# Design review: a minibinder against a helix-turn-helix regulator

The site on this helix-turn-helix transcriptional regulator from Actinomycetes offers little hydrophobic surface. A lone phenylalanine sits among glutamines, threonines, serines and charged side chains, so a binder has to find nonpolar packing while giving partners to the polar groups it takes away from water.

Target sequence: MTNRGGCGDDAGRVPRRSTPTWEEFARELGHNLRRARAAKGLSQQRVANMAGLTGFTYQKYEKGESRPGQPANPQLRSLVALSQVLDVPLVELLPSTFPDATGGR

Starting design, a 94-residue minibinder: SSVEEILEELKKFMSEEEVENIAKDVEELMEFVEKYIKEGATLEEILKMVEQLKDFLEDEYKNHPNFPEIKERLERLIEELEKLAREIYERYNQ

Backbone model:
């Protein structure tokens, strides 16, 4: 068995994944939205109405999708409105780890 | 249209505000459907969007006292939206 074990001696140095994909980021944002809404006892439709969105669009934000296979990218105004409706600072709605959005031009 | 007829039937079981919210969701769905077809979305992707609306509406109203009657009308509504989405898809992908 090729154990390197010492194996234990190297285990603490295994790199962790440090950069999410945009898909993972959008999904985590959606989870944060859902948790904040559930904490206030509001339906998706009610939050959407208060934020100036349709229920259908808001539901997609909670799923992290804009269309199947494409991650959500809510407009900044929508995120500000949702922060106010949900009474959660925008920095707390955003996931703490950001994807690389610099895709090169 | 059959969509308008189904929305009118829904008024028997839900408030005017609730039906107006559904109508806005339907309108926005169809705008997205047309937009994404023009952007090259597949029919499978488009029909998944229609199913997402179905799932949202059923979850939103699942605890409504008249949900059995609402669910039946929502199923018919989704069938009509699928037909319309297919027609748009065929128009742009001839």
């Amino acid at each position: 068995m090729t154990n390197r074990g010492g194996c234990g001696d190297d285990a603490g140095r295994v790199p962790r994944r440090s950069t999410p994909t945009w898909e993972e980021f959008a999904r985590e944002l959606g989870h944060n939205l859902r948790r904040a809404r559930a904490a206030k006892g509001l339906s998706q439709q009610r939050v959407a109405n208060m934020a100036g969105l349709t229920g259908f669009t808001y539901q997609k934000y909670e799923k992290g999708e804009s269309r199947p296979g494409q991650p959500a990218n809510p407009q900044l105004r929508s995120l500000v409105a949702l922060s106010q409706v949900l009474d959660v600072p925008l920095v707390e709605l955003l996931p703490s780890t950001f994807p690389d959005a610099t895709g090169g031009r | 249209s059959s969509v308008e007829e189904i929305l009118e039937e829904l008024k028997k079981f839900m408030s005017e505000e609730e039906v107006e919210n559904i109508a806005k969701d339907v309108e926005e769905l169809m705008e997205f459907v047309e937009k994404y077809i023009k952007e090259g979305a597949t029919l499978e992707e488009i029909l998944k969007m229609v199913e997402q609306l179905k799932d949202f509406l059923e979850d939103e109203y699942k605890n409504h006292p008249n949900f059995p009657e609402i669910k039946e009308r929502l199923e018919r509504l989704i069938e009509e939206l699928e037909k319309l989405a297919r027609e748009i898809y065929e128009r742009y992908n001839q």

The binder meets the site with its second and third helices. Both chains have a phenylalanine at position 56, distinguished here as target Phe56 and binder Phe56. Each trial is made on, and compared with, the working design, meaning the best one so far. All structures and binding outcomes here are computed predictions, not measurements.

## Trial 1: Leu53Ala

Leu53Ala, in the binder's third helix, lowers predicted affinity. Leucine rests against target Phe56, and alanine still reaches that ring. A methyl group covers less of an aromatic surface than a branched side chain does, which probably accounts for the loss.

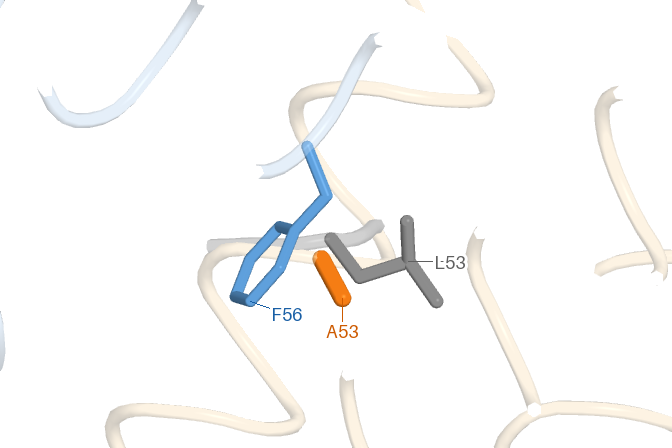
Leu53Ala beside target Phe56, with the old side chain in gray, the new one in orange and the target in blue. Each close-up shows one of several predicted models, with close polar atoms joined by dashes; the text goes by what most predictions agree on, which may be fewer bonds.

## Trial 2: Phe56Val

Phe56Val, also in the third helix, is predicted to impair binding. Binder Phe56 lies across target Gln44, Gly55 and Gln59, where glycine's lack of a side chain leaves room for a large group. Valine may be too short to fill that space, though the variant cannot be placed reliably enough to tell.

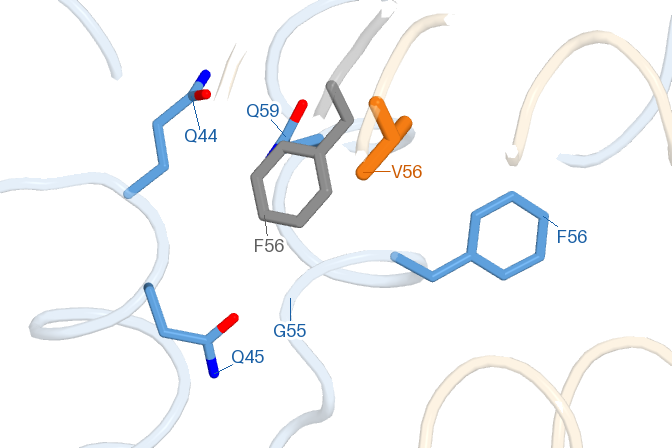
Binder change Phe56Val, with target Gln44, Gln45, Gly55, Phe56 and Gln59.

## Trial 3: Asn21Lys

With Asn21Lys in the second helix, predicted affinity decreases. Asparagine touches target Gln45, and lysine keeps that contact while extending to target Asn49. The contacts do not explain the decline.

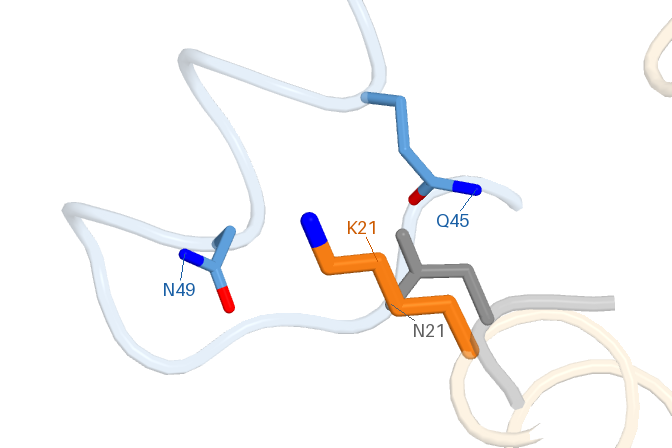
Asn21Lys near target Gln45 and Asn49.

## Trial 4: Leu29Ala

Predicted affinity is far lower with Leu29Ala. This second-helix leucine presses on target Phe56, as binder Leu53 does from the neighboring helix. The alanine variant has no dependable modelled placement, but the likely cause is the loss of nonpolar bulk beside the site's only aromatic ring.

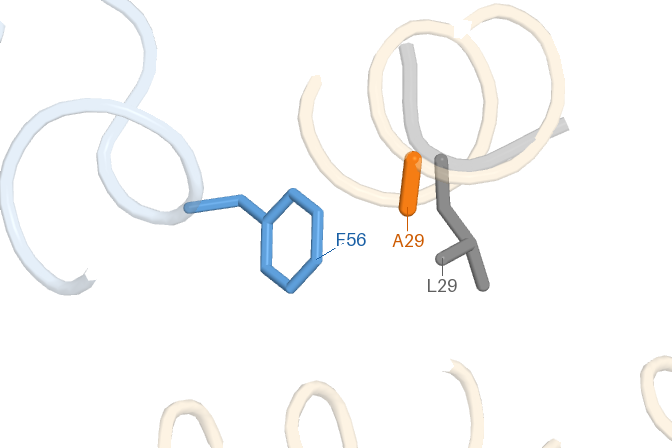
Leu29Ala laid onto the earlier design's pose, beside target Phe56.

## Trial 5: Glu28Leu

Glu28Leu, in the second helix, is predicted to impair binding severely. Glutamate hydrogen-bonds to target Thr54 and Thr57 and lies against the former. Leucine has no side-chain acceptor to offer threonine hydroxyls, which suggests that those bonds matter, although how this variant would sit is uncertain. The starting sequence remains the working design.

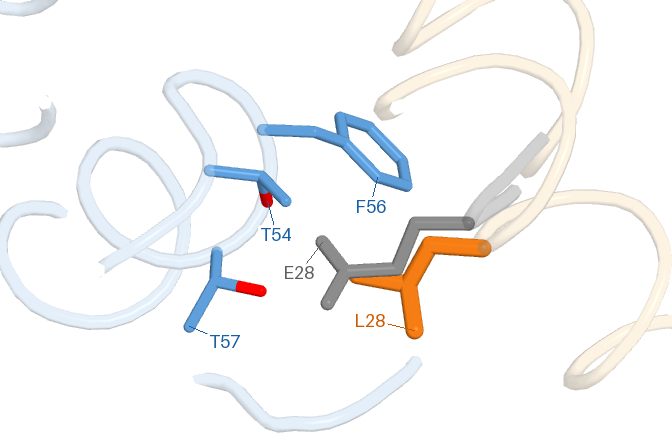
Glu28Leu with target Thr54, Phe56 and Thr57.

## Trial 6: Asp25Asn

Asp25Asn, in the second helix, greatly increases predicted affinity and is carried forward. Aspartate hydrogen-bonds to the backbone of target Gly55 and Phe56 and leans on the latter. Asparagine preserves all of this and adds a hydrogen bond to target Gln45. Elsewhere, binder Phe56 now touches target Gln45, binder Glu60 bonds to that residue's backbone, and binder Phe32 reaches target Lys60.

An amide is about the size of a carboxylate, but it can donate hydrogen bonds and costs less to remove from water. Either property could underlie the gain.

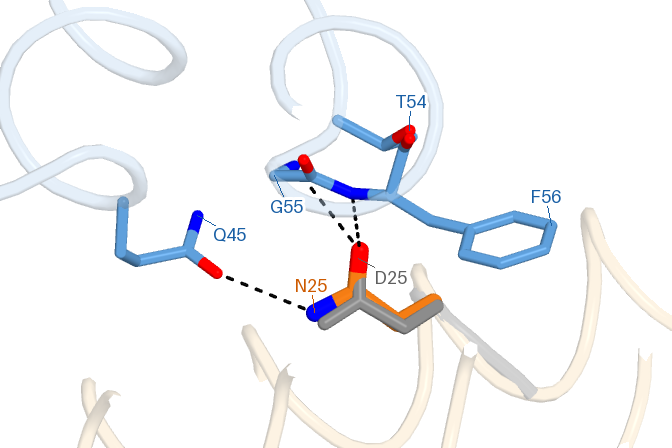
Asp25Asn among target Gln45, Thr54, Gly55 and Phe56.

## Trial 7: Tyr36Trp

Tyr36Trp, farther along the second helix, leaves predicted affinity about the same and is not kept. Tyrosine lies against target Arg67, and the larger indole also covers target Ser66. Binder Met49 gains contact with target Phe56, but binder Glu39 loses its salt bridge to target Arg67, so the effects may cancel.

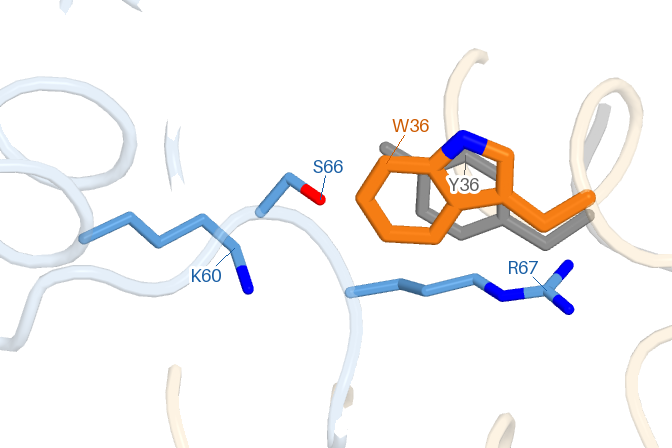
Tyr36Trp with target Lys60, Ser66 and Arg67.

## Trial 8: Phe32Asp

Predicted affinity is essentially unchanged by Phe32Asp in the second helix. The original ring contacts target Phe56 and Lys60, whereas aspartate gives up that packing for a salt bridge to the lysine. The ion pair appears to repay roughly what is lost, and the working design keeps phenylalanine.

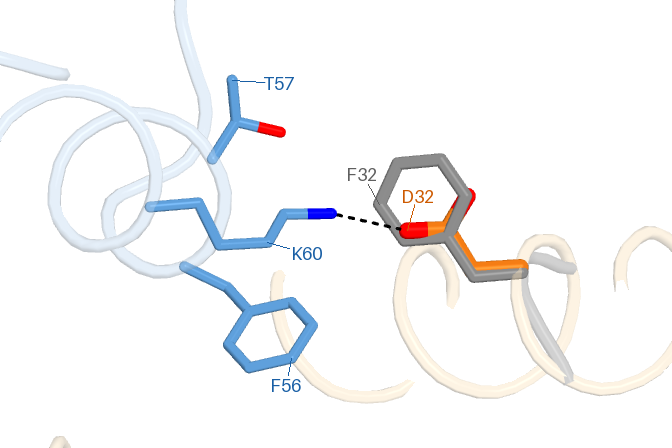
Phe32Asp near target Phe56, Thr57 and Lys60.

## Trial 9: Glu60Asp

Glu60Asp, in the third helix, decreases predicted affinity. Glutamate hydrogen-bonds to target Ser43 and the backbone of target Gln45, while aspartate, a methylene shorter, only grazes them. Binder Phe56 also loses target Gln45, and binder Met49 shifts from target Pro68 to target Phe56. A new hydrogen bond from binder Asn21 to target Asn49 does not make up the difference. With charge conserved, reach seems to be the issue.

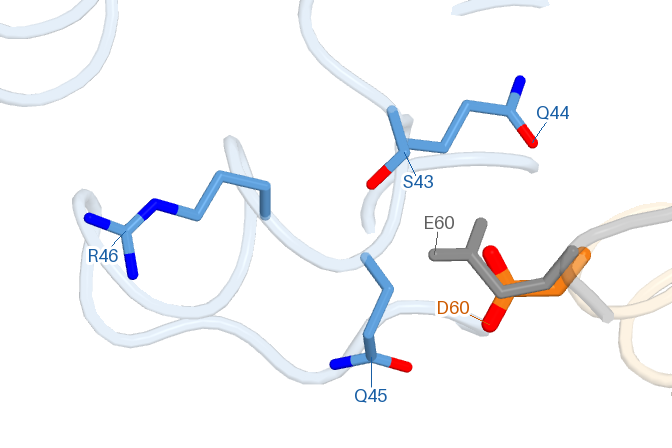
Glu60Asp beside target Ser43, Gln44, Gln45 and Arg46.

## Trial 10: Phe56Tyr

The binder change Phe56Tyr gives lower predicted affinity. Tyrosine hydrogen-bonds to the side chain and backbone of target Gln45 and touches target Gly55, Phe56 and Gln59, but no longer meets target Gln44. Binder Glu60 loses its bond to the target Gln45 backbone, and binder Gln52 its bond to target Glu65. The added hydroxyl may therefore gain its partners at the expense of existing interactions.

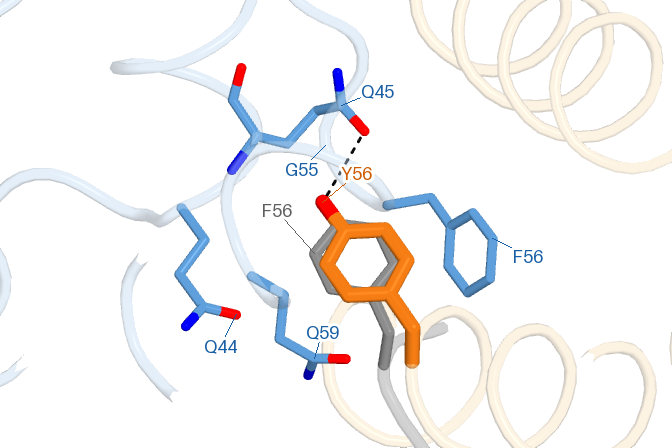
Binder change Phe56Tyr, with target Gln44, Gln45, Gly55, Phe56 and Gln59.

## Trial 11: Gln52Lys

Gln52Lys, in the third helix, is predicted to impair binding. Glutamine's hydrogen bond to target Glu65 becomes a salt bridge, which by itself does not explain a loss. One possibility is that target Lys60, Lys63 and Arg67 make this neighborhood unwelcoming to another positive charge.

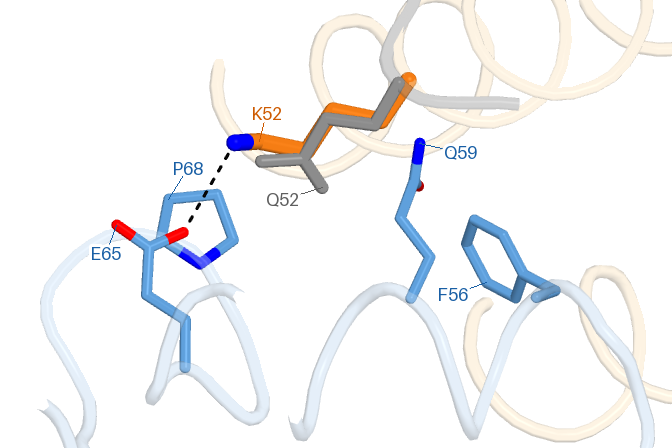
Gln52Lys with target Phe56, Gln59, Glu65 and Pro68.

## Trial 12: Gln52Asp

With Gln52Asp, predicted affinity holds about level, and glutamine stays. Aspartate forms a salt bridge with target Lys63, and its backbone hydrogen-bonds to target Gln59. However, it sits near the negative target Glu65, binder Lys48 ends up near the positive target Lys63, and binder Phe32 parts from target Lys60. Attraction and repulsion plausibly offset each other on this patch of mixed charge.

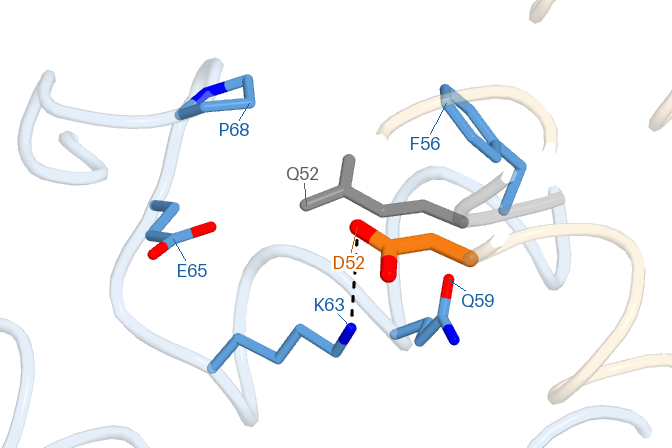
Gln52Asp with target Phe56, Gln59, Lys63, Glu65 and Pro68.

## Trial 13: Phe56His

Predicted affinity decreases sharply with the binder change Phe56His. Histidine stays against target Gly55 and Gln59 and hydrogen-bonds to target Gln45, but gives up the packing on target Gln44 and Gln45. Binder Phe32 also loses target Lys60. As with tyrosine, a new hydrogen bond seems a poor exchange for nonpolar coverage, and the smaller, more polar imidazole may be costlier to bury.

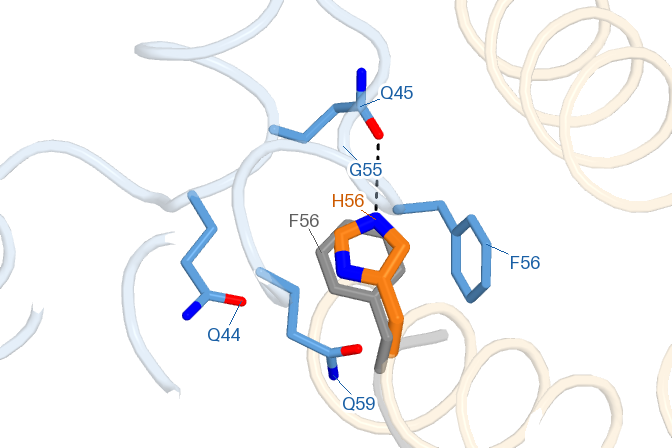
Binder change Phe56His, with target Gln44, Gln45, Gly55, Phe56 and Gln59.

## Trial 14: Gln52Trp

Gln52Trp is predicted to improve binding and joins Asp25Asn in the working design. In place of glutamine's hydrogen bond to target Glu65, tryptophan spreads over target Lys60, Lys63, Glu65, Arg67 and Pro68, while its backbone bonds to target Gln59. Binder Met49 also gains contact with target Phe56.

Long charged side chains have hydrocarbon stems that, like proline, can support a broad ring. The indole probably uses this surface without the charge conflicts that lysine or aspartate would bring.

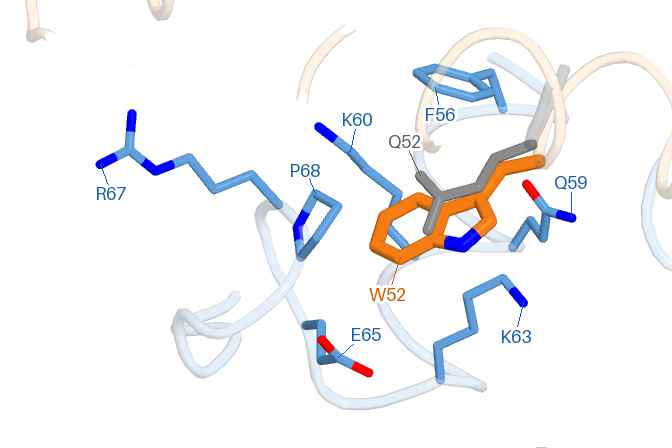
Gln52Trp among target Phe56, Gln59, Lys60, Lys63, Glu65, Arg67 and Pro68.

## Trial 15: Phe56Leu

The binder change Phe56Leu makes little difference to predicted affinity and is not adopted. Leucine retains target Gln44, Gly55 and Gln59, although it loses target Gln45 and binder Glu60 loses its bond to that residue's backbone. Set beside valine, tyrosine and histidine, this suggests that nonpolar character and sufficient length matter more than aromaticity. The comparison is imperfect, since only leucine is tried with binder Trp52 present.

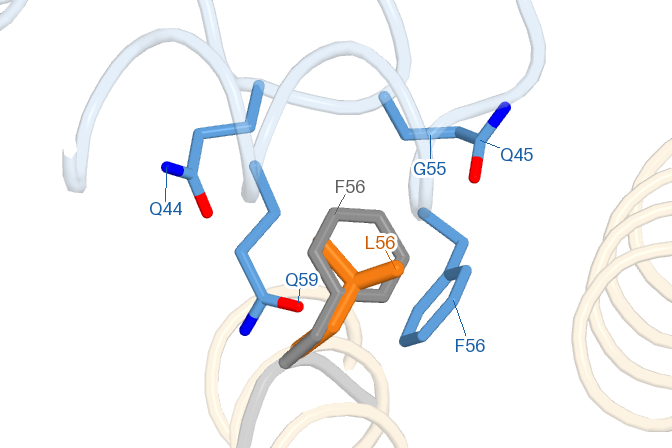
Binder change Phe56Leu, with target Gln44, Gln45, Gly55, Phe56 and Gln59.

## Trial 16: Tyr36Trp

Tyr36Trp, now alongside binder Trp52, again leaves predicted affinity about where it is. Here tyrosine hydrogen-bonds to the backbone of target Ser66 and rests on target Arg67. Tryptophan keeps the arginine contact and trades the bond for packing on target Pro68. Binder Phe32 and Met49 both gain target Arg67, but the former leaves target Phe56 and Lys60. Contacts seem to be redistributed without net benefit, and tyrosine stays.

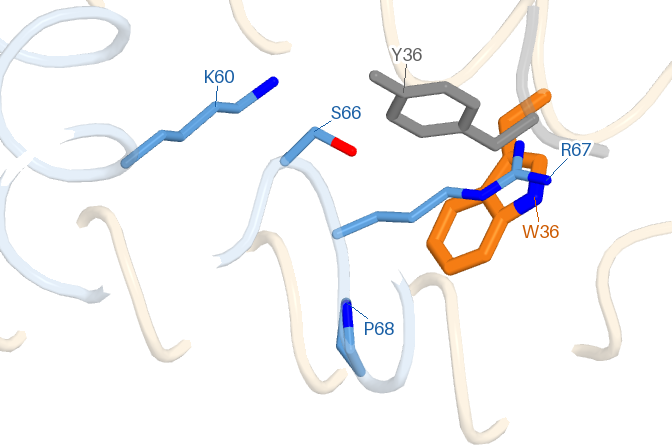
Tyr36Trp with target Lys60, Ser66, Arg67 and Pro68.

## The final design: Asp25Asn/Gln52Trp

The best design overall is Asp25Asn/Gln52Trp, with a confidently modelled interface and far higher predicted affinity than the starting design.

Final sequence: SSVEEILEELKKFMSEEEVENIAKNVEELMEFVEKYIKEGATLEEILKMVEWLKDFLEDEYKNHPNFPEIKERLERLIEELEKLAREIYERYNQ

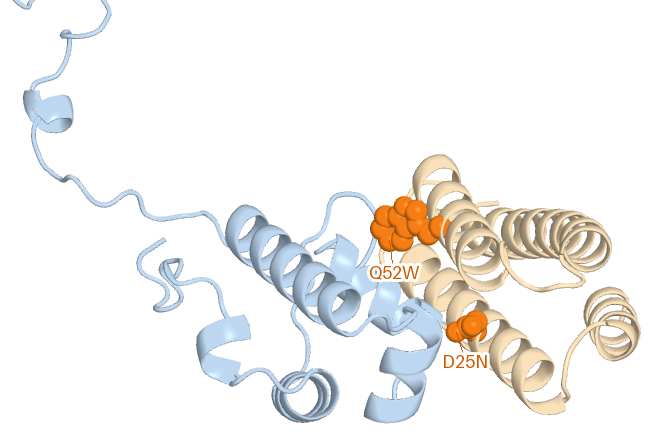
The whole final complex, with the target in pale blue, the binder in pale orange and the Asp25Asn/Gln52Trp side chains as orange spheres.

## What this target wants from a binder

The predictions favor nonpolar cover for target Phe56, supplied by binder Leu29 and Leu53, and a sizable nonpolar residue at binder position 56, either phenylalanine or leucine, over target Gly55. Around this center they favor well-matched polar groups: asparagine at binder position 25 for the target backbone and target Gln45, glutamate at 28 for the target threonines, and glutamate at 60 to reach target Ser43 and Gln45. At binder position 52, facing the mixed charges around the target loop, a broad neutral tryptophan does best of the residues tried. Binder positions 32 and 36 appear more forgiving, accepting aspartate and tryptophan respectively without gain.

The same predictions argue against trimming the binder's Leu29, Leu53 or Glu60, making its Glu28 hydrophobic, placing a short or polar side chain at its position 56, or putting lysine at its positions 21 or 52.